The target is sepiapterin reductase from Aculeata.

Target sequence: MQSLKDQTLHQFDRIVVIHNVGSLGPMNQCTNDLTDINVWHDYYDLNVFVPAILNGVIMQIFNEKTNTEKLVVNITSLYGTKPGKYLSYYCSGKAAREMFFKVFAVENPEINVLNYSPGPVETDMYYEICNDLADKQVKTEFKDMLTKKTVLTCEQTVNRLLMVLKEQKYKSGDHVDYYDEL

Starting minibinder sequence: AKIELWFEPASDSYVVRITDLNDPSDVREAYVSEAAMLEALASDELLSYPGYDATEDRDVTVKLFSGPNFLLVIIETLDGEEIDSVVIKKKR

Modelled complex:
Amino acid sequence: MQSLKDQTLHQFDRIVVIHNVGSLGPMNQCTNDLTDINVWHDYYDLNVFVPAILNGVIMQIFNEKTNTEKLVVNITSLYGTKPGKYLSYYCSGKAAREMFFKVFAVENPEINVLNYSPGPVETDMYYEICNDLADKQVKTEFKDMLTKKTVLTCEQTVNRLLMVLKEQKYKSGDHVDYYDEL
Amino acid sequence: AKIELWFEPASDSYVVRITDLNDPSDVREAYVSEAAMLEALASDELLSYPGYDATEDRDVTVKLFSGPNFLLVIIETLDGEEIDSVVIKKKR
């Protein structure tokens, strides 16, 4: 830890952290049935606690002596701001994580913080929704986007994120969705 | 769900097997001809084909859509009611 800390502080003039690790959790239960503490614990460990702890460790490694410019991007979802049936773990986890990074932004006004919602992107997670989400209407809507070729590519959402970061027409801690007009 | 797709020479058909992860005895197997699959893989449209649902022992419609990274399989009754559908990730 000390060796990595020393090396990092002398080698960087800009630090970019992207918190992109996440999962959907079970998508087949309503809130009334979510009574298994081990499932809650496993989900929140990965999706909330790890990003929060990792962010803190990274910030402790990079100190003010370097005057290093810092950018932190949290990959969130519209489901972190609106409810989805059978998506309680996902919605609550994204909402908790997003609020954590809003607090981080307020505490660190010198750090550029963005909560980015990438839109519907064709990924393994997208396919999981198409196969396993118990809400049949929403599941069909996701499949329809595949056949209508309206689902986003990773390149499209990354290019939009880069444009949002370049233009910087958001306040630190803001939520910006792929489709938002800035 | 666990989703498997393979070619079965004995029936000259592709088989889509859908297994409920919460109940592995809850399995659906649907059959569609090799010719249908080859045509669908060469197309960029949602195409309909005759198929067979071995689990309920009935004729069905199998709709196939081949995207660049996935295959969508929709299994419907002959009158158009959806029985099941899955997205299968293409390897590579």

All structures and binding outcomes described here are computed, and none has been measured.

## Round 1: D44N and V86A

Binder D44, in a loop, forms a salt bridge with target K149, while V86, on strand 7, only grazes target N131. With D44N and V86A together, computed binding goes down sharply, and the starting design remains the running best. The variant has no reliably modelled placement on the target. Losing the charge that pairs with K149 is a plausible cause, but this round cannot separate the two changes.

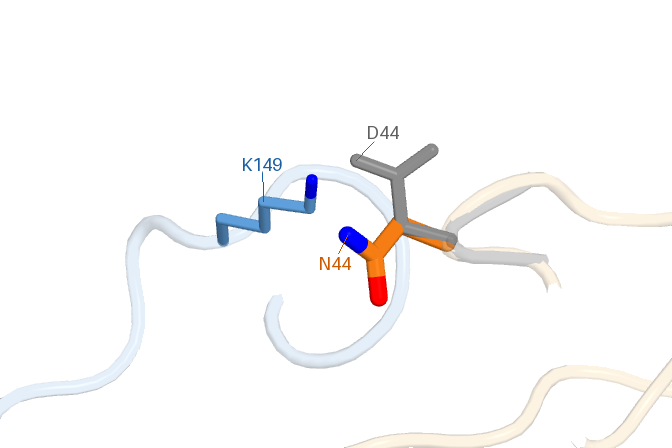
D44N near target K149, with the variant laid onto the earlier pose; in all close-ups the old side chain is gray, the new one orange and target residues blue. These views use one predicted model apiece and draw its polar contacts as dashes; only those that persist from model to model count as bonds in the text.

## Round 2: L72Y

L72Y replaces a leucine on binder strand 6 that rests against target K143. The variant is a far poorer predicted binder and is dropped. Its position on the target is uncertain, so no new contacts can be assigned. Leucine can sit against the hydrocarbon part of a lysine, and the longer, rigid tyrosine may not fit the same space.

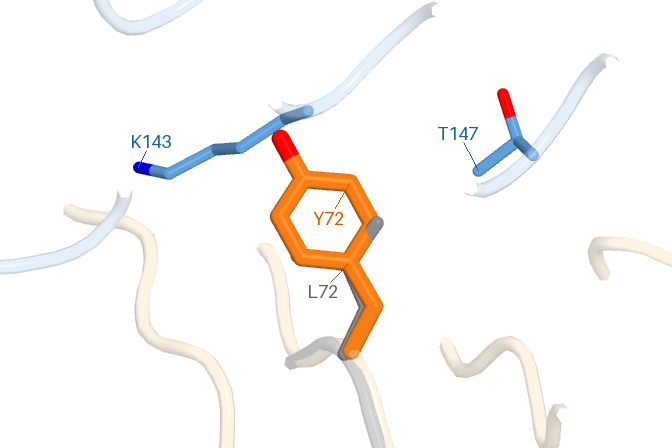
L72Y with target K143 and T147, overlaid on the earlier pose.

## Round 3: F65D

Binder F65, on strand 5, lies against target L146 and T147, and here becomes aspartate. The predicted effect of F65D is strongly negative, so phenylalanine stays. No dependable complex emerges. The change probably strips away nonpolar packing and puts a charge beside L146, where shedding water would be costly.

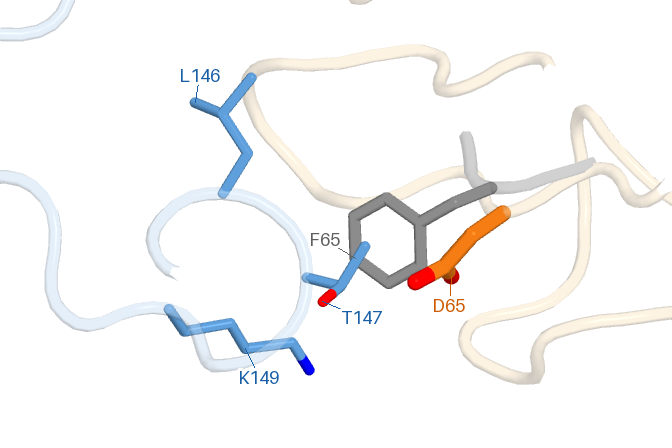
F65D superimposed on the earlier pose, with target L146, T147 and K149.

## Round 4: N69S and S85T

N69S shortens a binder loop residue that brushes target E122 and Y127. S85T adds a methyl group to a strand 7 serine that hydrogen-bonds to target K143. The pair is computed to be highly unfavorable and is discarded. The binding geometry becomes uncertain. Threonine keeps a hydroxyl, but its branch might turn that group away from K143; a contribution from N69S cannot be excluded.

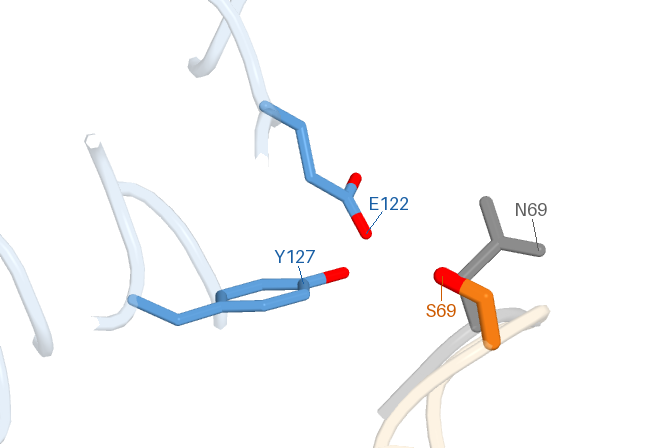
N69S beside target E122 and Y127, laid onto the earlier pose.

## Round 5: V86I

V86I lengthens the binder strand 7 valine that lightly touches target N131. Computed binding falls steeply, and the running best is unchanged. The variant cannot be placed with confidence. The marginal contact of V86 does not explain so large a response to one added carbon.

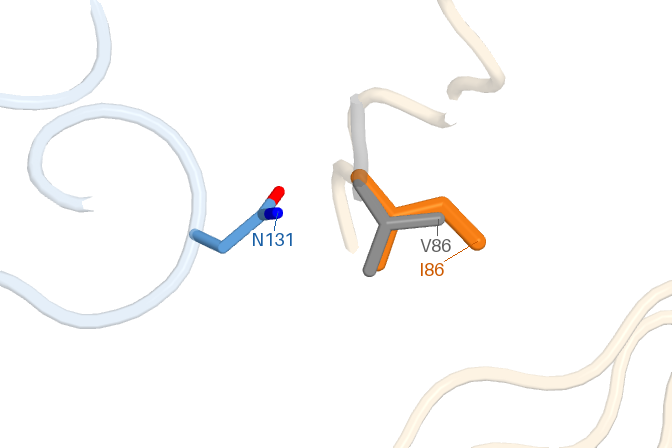
V86I and target N131, overlaid on the earlier pose.

## Round 6: V87Y

Binder V87, also on strand 7, nestles against target Y127, C130 and L146, and its backbone hydrogen-bonds to N131. V87Y gives a much poorer predicted binder and is not kept. The modelled arrangement is too uncertain to supply contacts. A tyrosine ring may be too large for this site, and crowding could also pull the backbone away from N131.

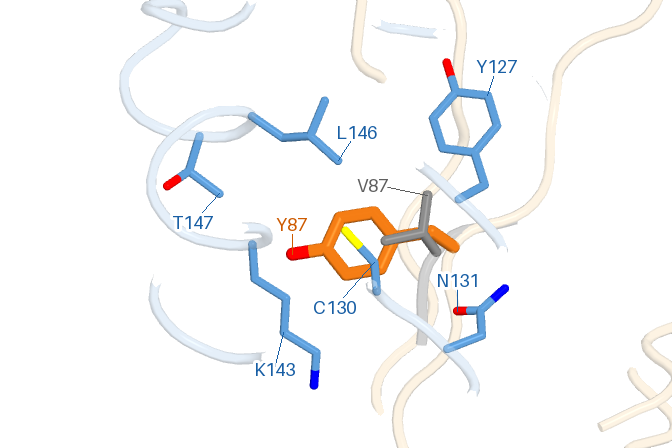
V87Y among target Y127, C130, N131, K143, L146 and T147.

## Round 7: A1S and N69D

A1S alters the binder's first residue, whose backbone hydrogen-bonds to target D132, and N69D adds a charge at the loop position skimming E122 and Y127. Computed binding is essentially unchanged, and neither change is carried forward. S1 retains the backbone bond, as expected for an interaction that needs no particular side chain. D69 lies near the like charge of E122. Any repulsion is apparently small or offset by A1S.

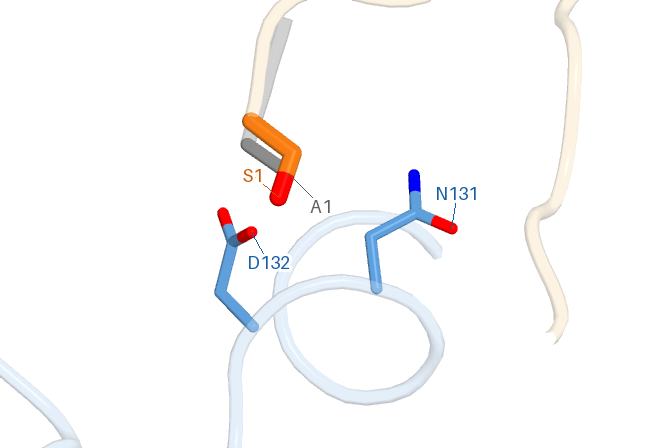
A1S with target N131 and D132.

## Round 8: V87F and K89R

V87F puts an aromatic ring in place of the binder valine that meets target Y127, C130 and L146. K89R replaces a lysine on the same strand that lies along D124 and Y127 and forms a salt bridge with D124. The predicted effect is severely negative, and both are set aside. No trustworthy pose is found. Since arginine keeps the charge and V87Y alone had a similar outcome, the ring is the likelier cause, although K89R is not tested separately.

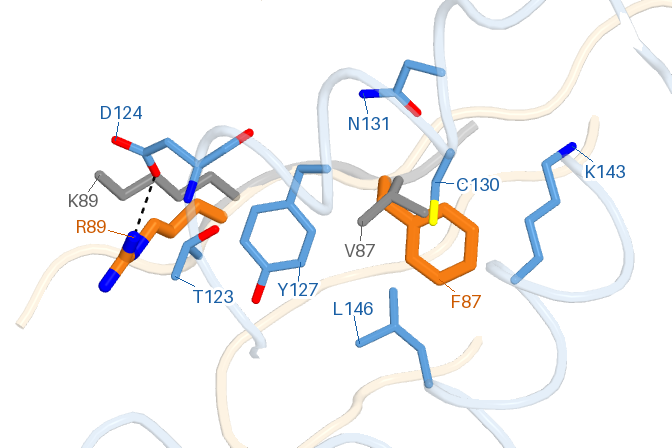
V87F and K89R with target T123, D124, Y127, C130, N131, K143 and L146.

## Round 9: D44N

D44N is now made alone, at the binder aspartate paired with target K149. It is computed to be very unfavorable, so D44 is retained. The complex again lacks a well-defined arrangement. Asparagine is close to aspartate in size but neutral, which suggests that the charge is what matters. This change is enough to account for round 1, leaving the effect of V86A unknown.

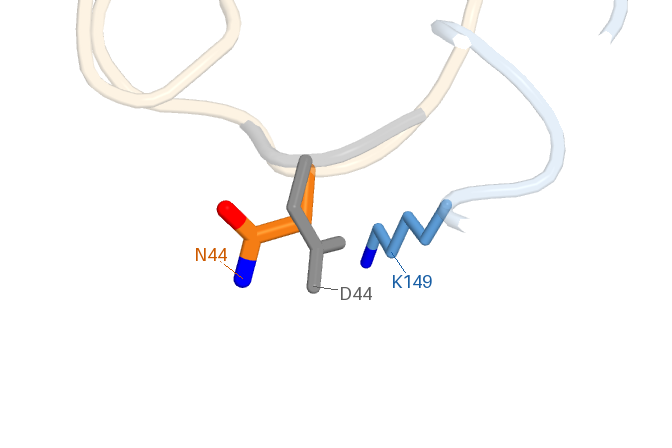
D44N and target K149, superimposed on the earlier pose.

## Round 10: F65W and V87I

F65W enlarges the binder ring lying on target L146 and T147, and V87I extends the valine beside Y127, C130 and L146. The result is a poorer predicted binder, and the running best stands. I87 keeps the valine's contacts, including the backbone bond to N131. W65 touches T147 and K149 but no longer L146, and binder L72 loses contact with K143. The larger indole may be displacing nearby packing, though the cost cannot be assigned to either change alone.

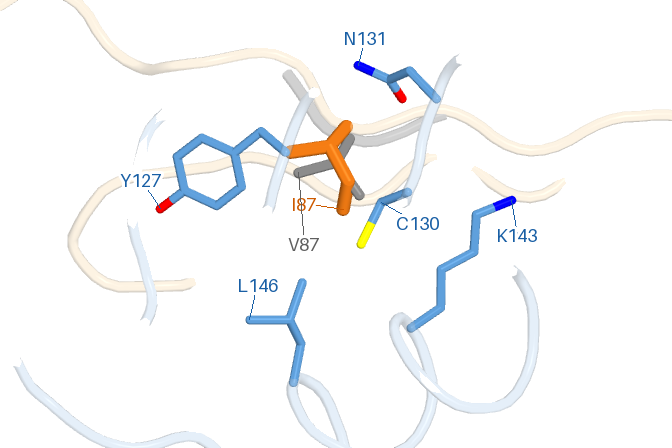
V87I with target Y127, C130, N131, K143 and L146.

## Round 11: I3V and K89Q

I3V trims a binder strand 1 residue that rests on target N131. K89Q neutralizes the lysine that pairs with target D124 and lies along Y127. Together they send computed binding far down, and neither is adopted. The model gives no secure placement. Glutamine cannot form the salt bridge, which offers a likely explanation, but I3V is not isolated.

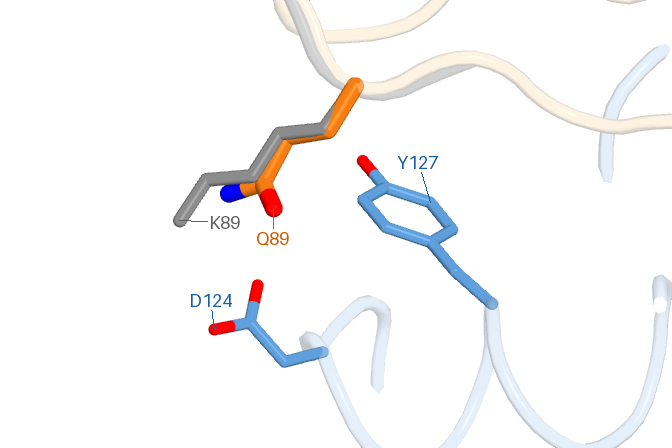
K89Q near target D124 and Y127, laid onto the earlier pose.

## Round 12: F70Y

F70Y adds a hydroxyl to the binder strand 6 ring that contacts target E122, Y127 and L146. The predicted effect is neutral, and the running best keeps F70. Y70 preserves that packing and adds a hydrogen bond to the backbone of L146. The new bond may only repay the cost of taking the hydroxyl out of water.

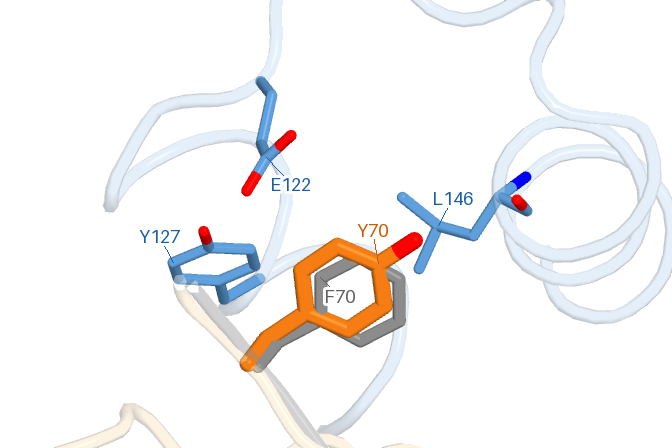
F70Y with target E122, Y127 and L146.

## Round 13: D44N and V86L

D44N, at the binder's salt bridge to target K149, is combined with V86L, at the position grazing N131. This variant is a far poorer predicted binder and is not retained. Its pose is unresolved. D44N does as much by itself, so the round says little about leucine at position 86.

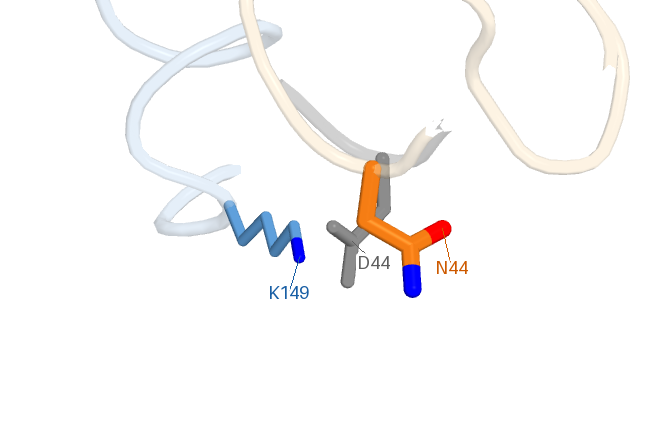
D44N beside target K149, overlaid on the earlier pose.

## Round 14: S85Q

S85Q puts a longer polar side chain in place of the binder serine that hydrogen-bonds to target K143. Computed binding goes down by a wide margin, and serine stays. No reliable contacts can be read from the model. Glutamine can also form hydrogen bonds, so the difficulty is probably size or reach. That would fit round 4, where the bulkier threonine was one of the changes.

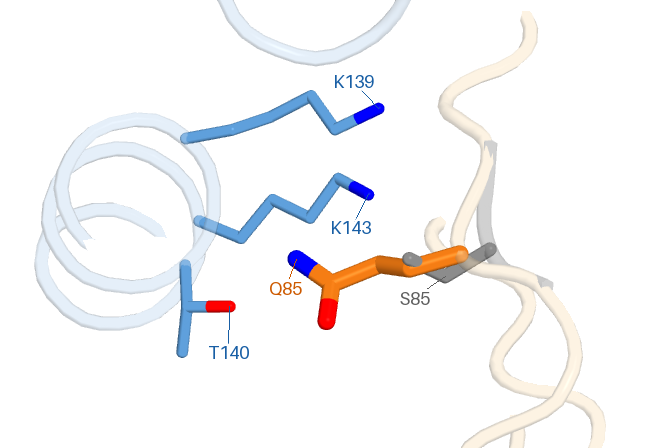
S85Q with target K139, T140 and K143, superimposed on the earlier pose.

## Round 15: N22F

Binder N22, in a loop, makes only glancing contact with target N28, and N22F swaps its amide for an aromatic ring. The predicted effect is positive, and this variant becomes the running best. F22 still touches N28 only lightly, so the contacts do not explain the gain. The ring may influence how the loop sits.

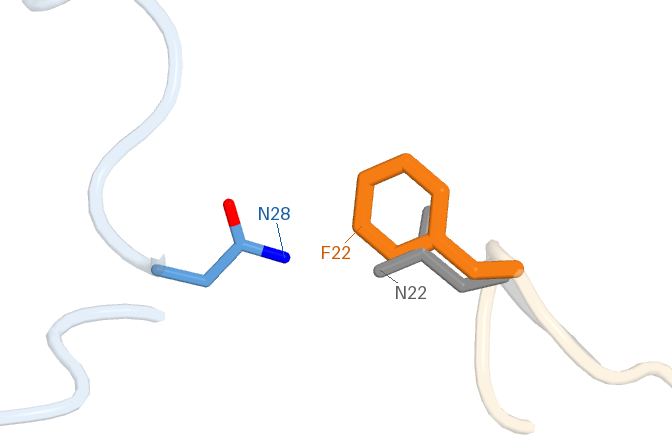
N22F and target N28.

## Round 16: V27A

V27A shortens a binder strand 3 residue that has no persistent contact with the target. Computed binding stays about level, and the running best continues with N22F as its only change. A27 makes no lasting contact either, consistent with a position that contributes little to the interface.

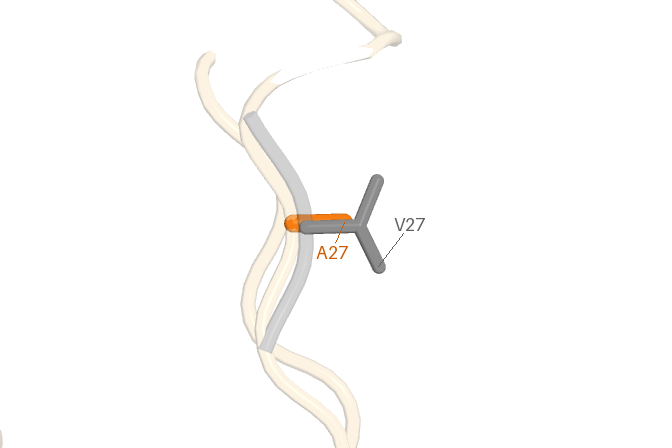
V27A, with no target residue close enough to be drawn.

## Round 17: I3G and E8D

Both changes lie on binder strand 1. I3G removes a side chain that, in the running best, only skims target N131, and E8D shortens one with no steady target contact. The pair is computed to be highly favorable and joins N22F in the new running best.

Neither G3 nor D8 holds a contact with the target. Instead, binder A1 gains a backbone-to-backbone hydrogen bond with N131, and binder L21 comes to rest on D132. Glycine may give the N-terminus the room and flexibility to settle closer, but the two changes are not tested apart.

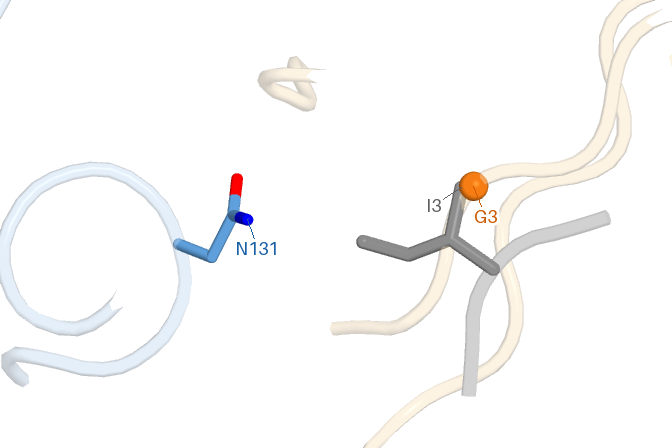
I3G near target N131.

## Round 18: A1D and F22M

A1D places a negative charge on the binder residue whose backbone bonds to target N131 and D132. F22M replaces the ring that now sits firmly against target N28. Computed binding goes down, and neither change is kept. D1 preserves the backbone bonds but brings its charge close to that of D132, while M22 still contacts N28. Repulsion is a plausible reason, although the flexible methionine may also pack less well than the ring.

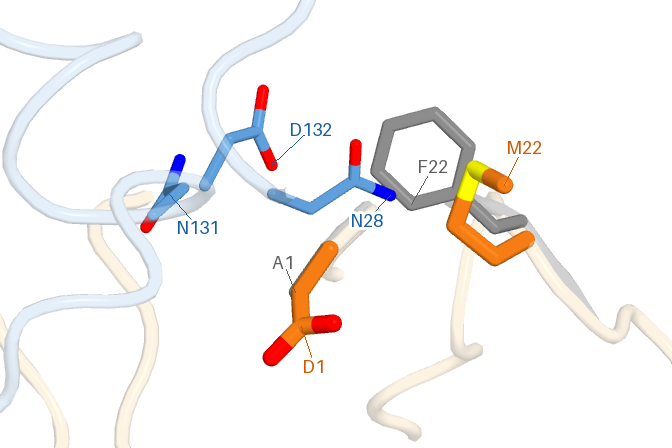
A1D and F22M with target N28, N131 and D132.

## The overall best design

The design from round 17 is the best overall. It carries I3G, E8D and N22F, is a far better predicted binder than the start, and has a confidently modelled interface.

Final sequence: AKGELWFDPASDSYVVRITDLFDPSDVREAYVSEAAMLEALASDELLSYPGYDATEDRDVTVKLFSGPNFLLVIIETLDGEEIDSVVIKKKR

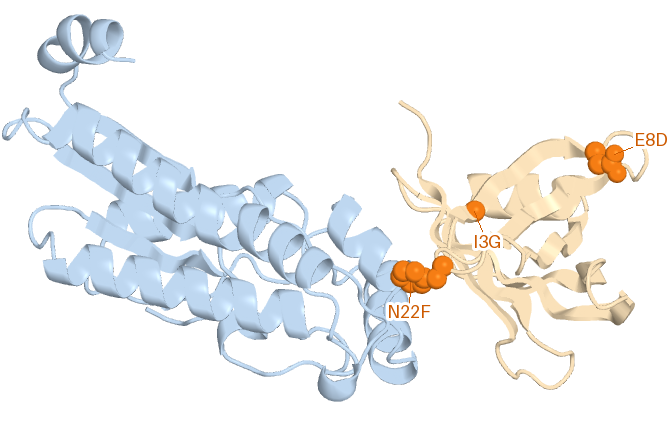
The final complex, with the target pale blue, the binder pale orange and the side chains that differ from the start as orange spheres.

## What the predictions favor

The predictions favor a nonpolar core of closely fitted side chains against the target's helices. Binder F65 covers target L146, T147 and K149, and L72 lies against K143. F70 meets E122, Y127 and L146, with tyrosine serving about equally well. V87 fits against Y127 and C130 while its backbone bonds to N131. Aspartate at 65, tyrosine at 72 and an aromatic ring at 87 are best avoided, and enlarging 65 and 87 together is also disfavored.

Around this core, complementary charges are preferred. The clearest case is binder D44 opposite target K149, where even asparagine is strongly disfavored. Binder K89 pairs with target D124, though its replacements were tested only alongside other changes. Target K143 is met by a salt bridge from binder E82 and a hydrogen bond from S85, where a small polar side chain appears to suit best. Valine is favored over isoleucine at 86, for reasons the contacts do not reveal.

At the rim, binder F22 rests on target N28, L21 on D132 and L46 on T147. The backbone of binder A1 bonds to N131 and D132, a contact that is most extensive when G3 and D8 are present. The predictions favor keeping position 1 small and uncharged beside the target's D132.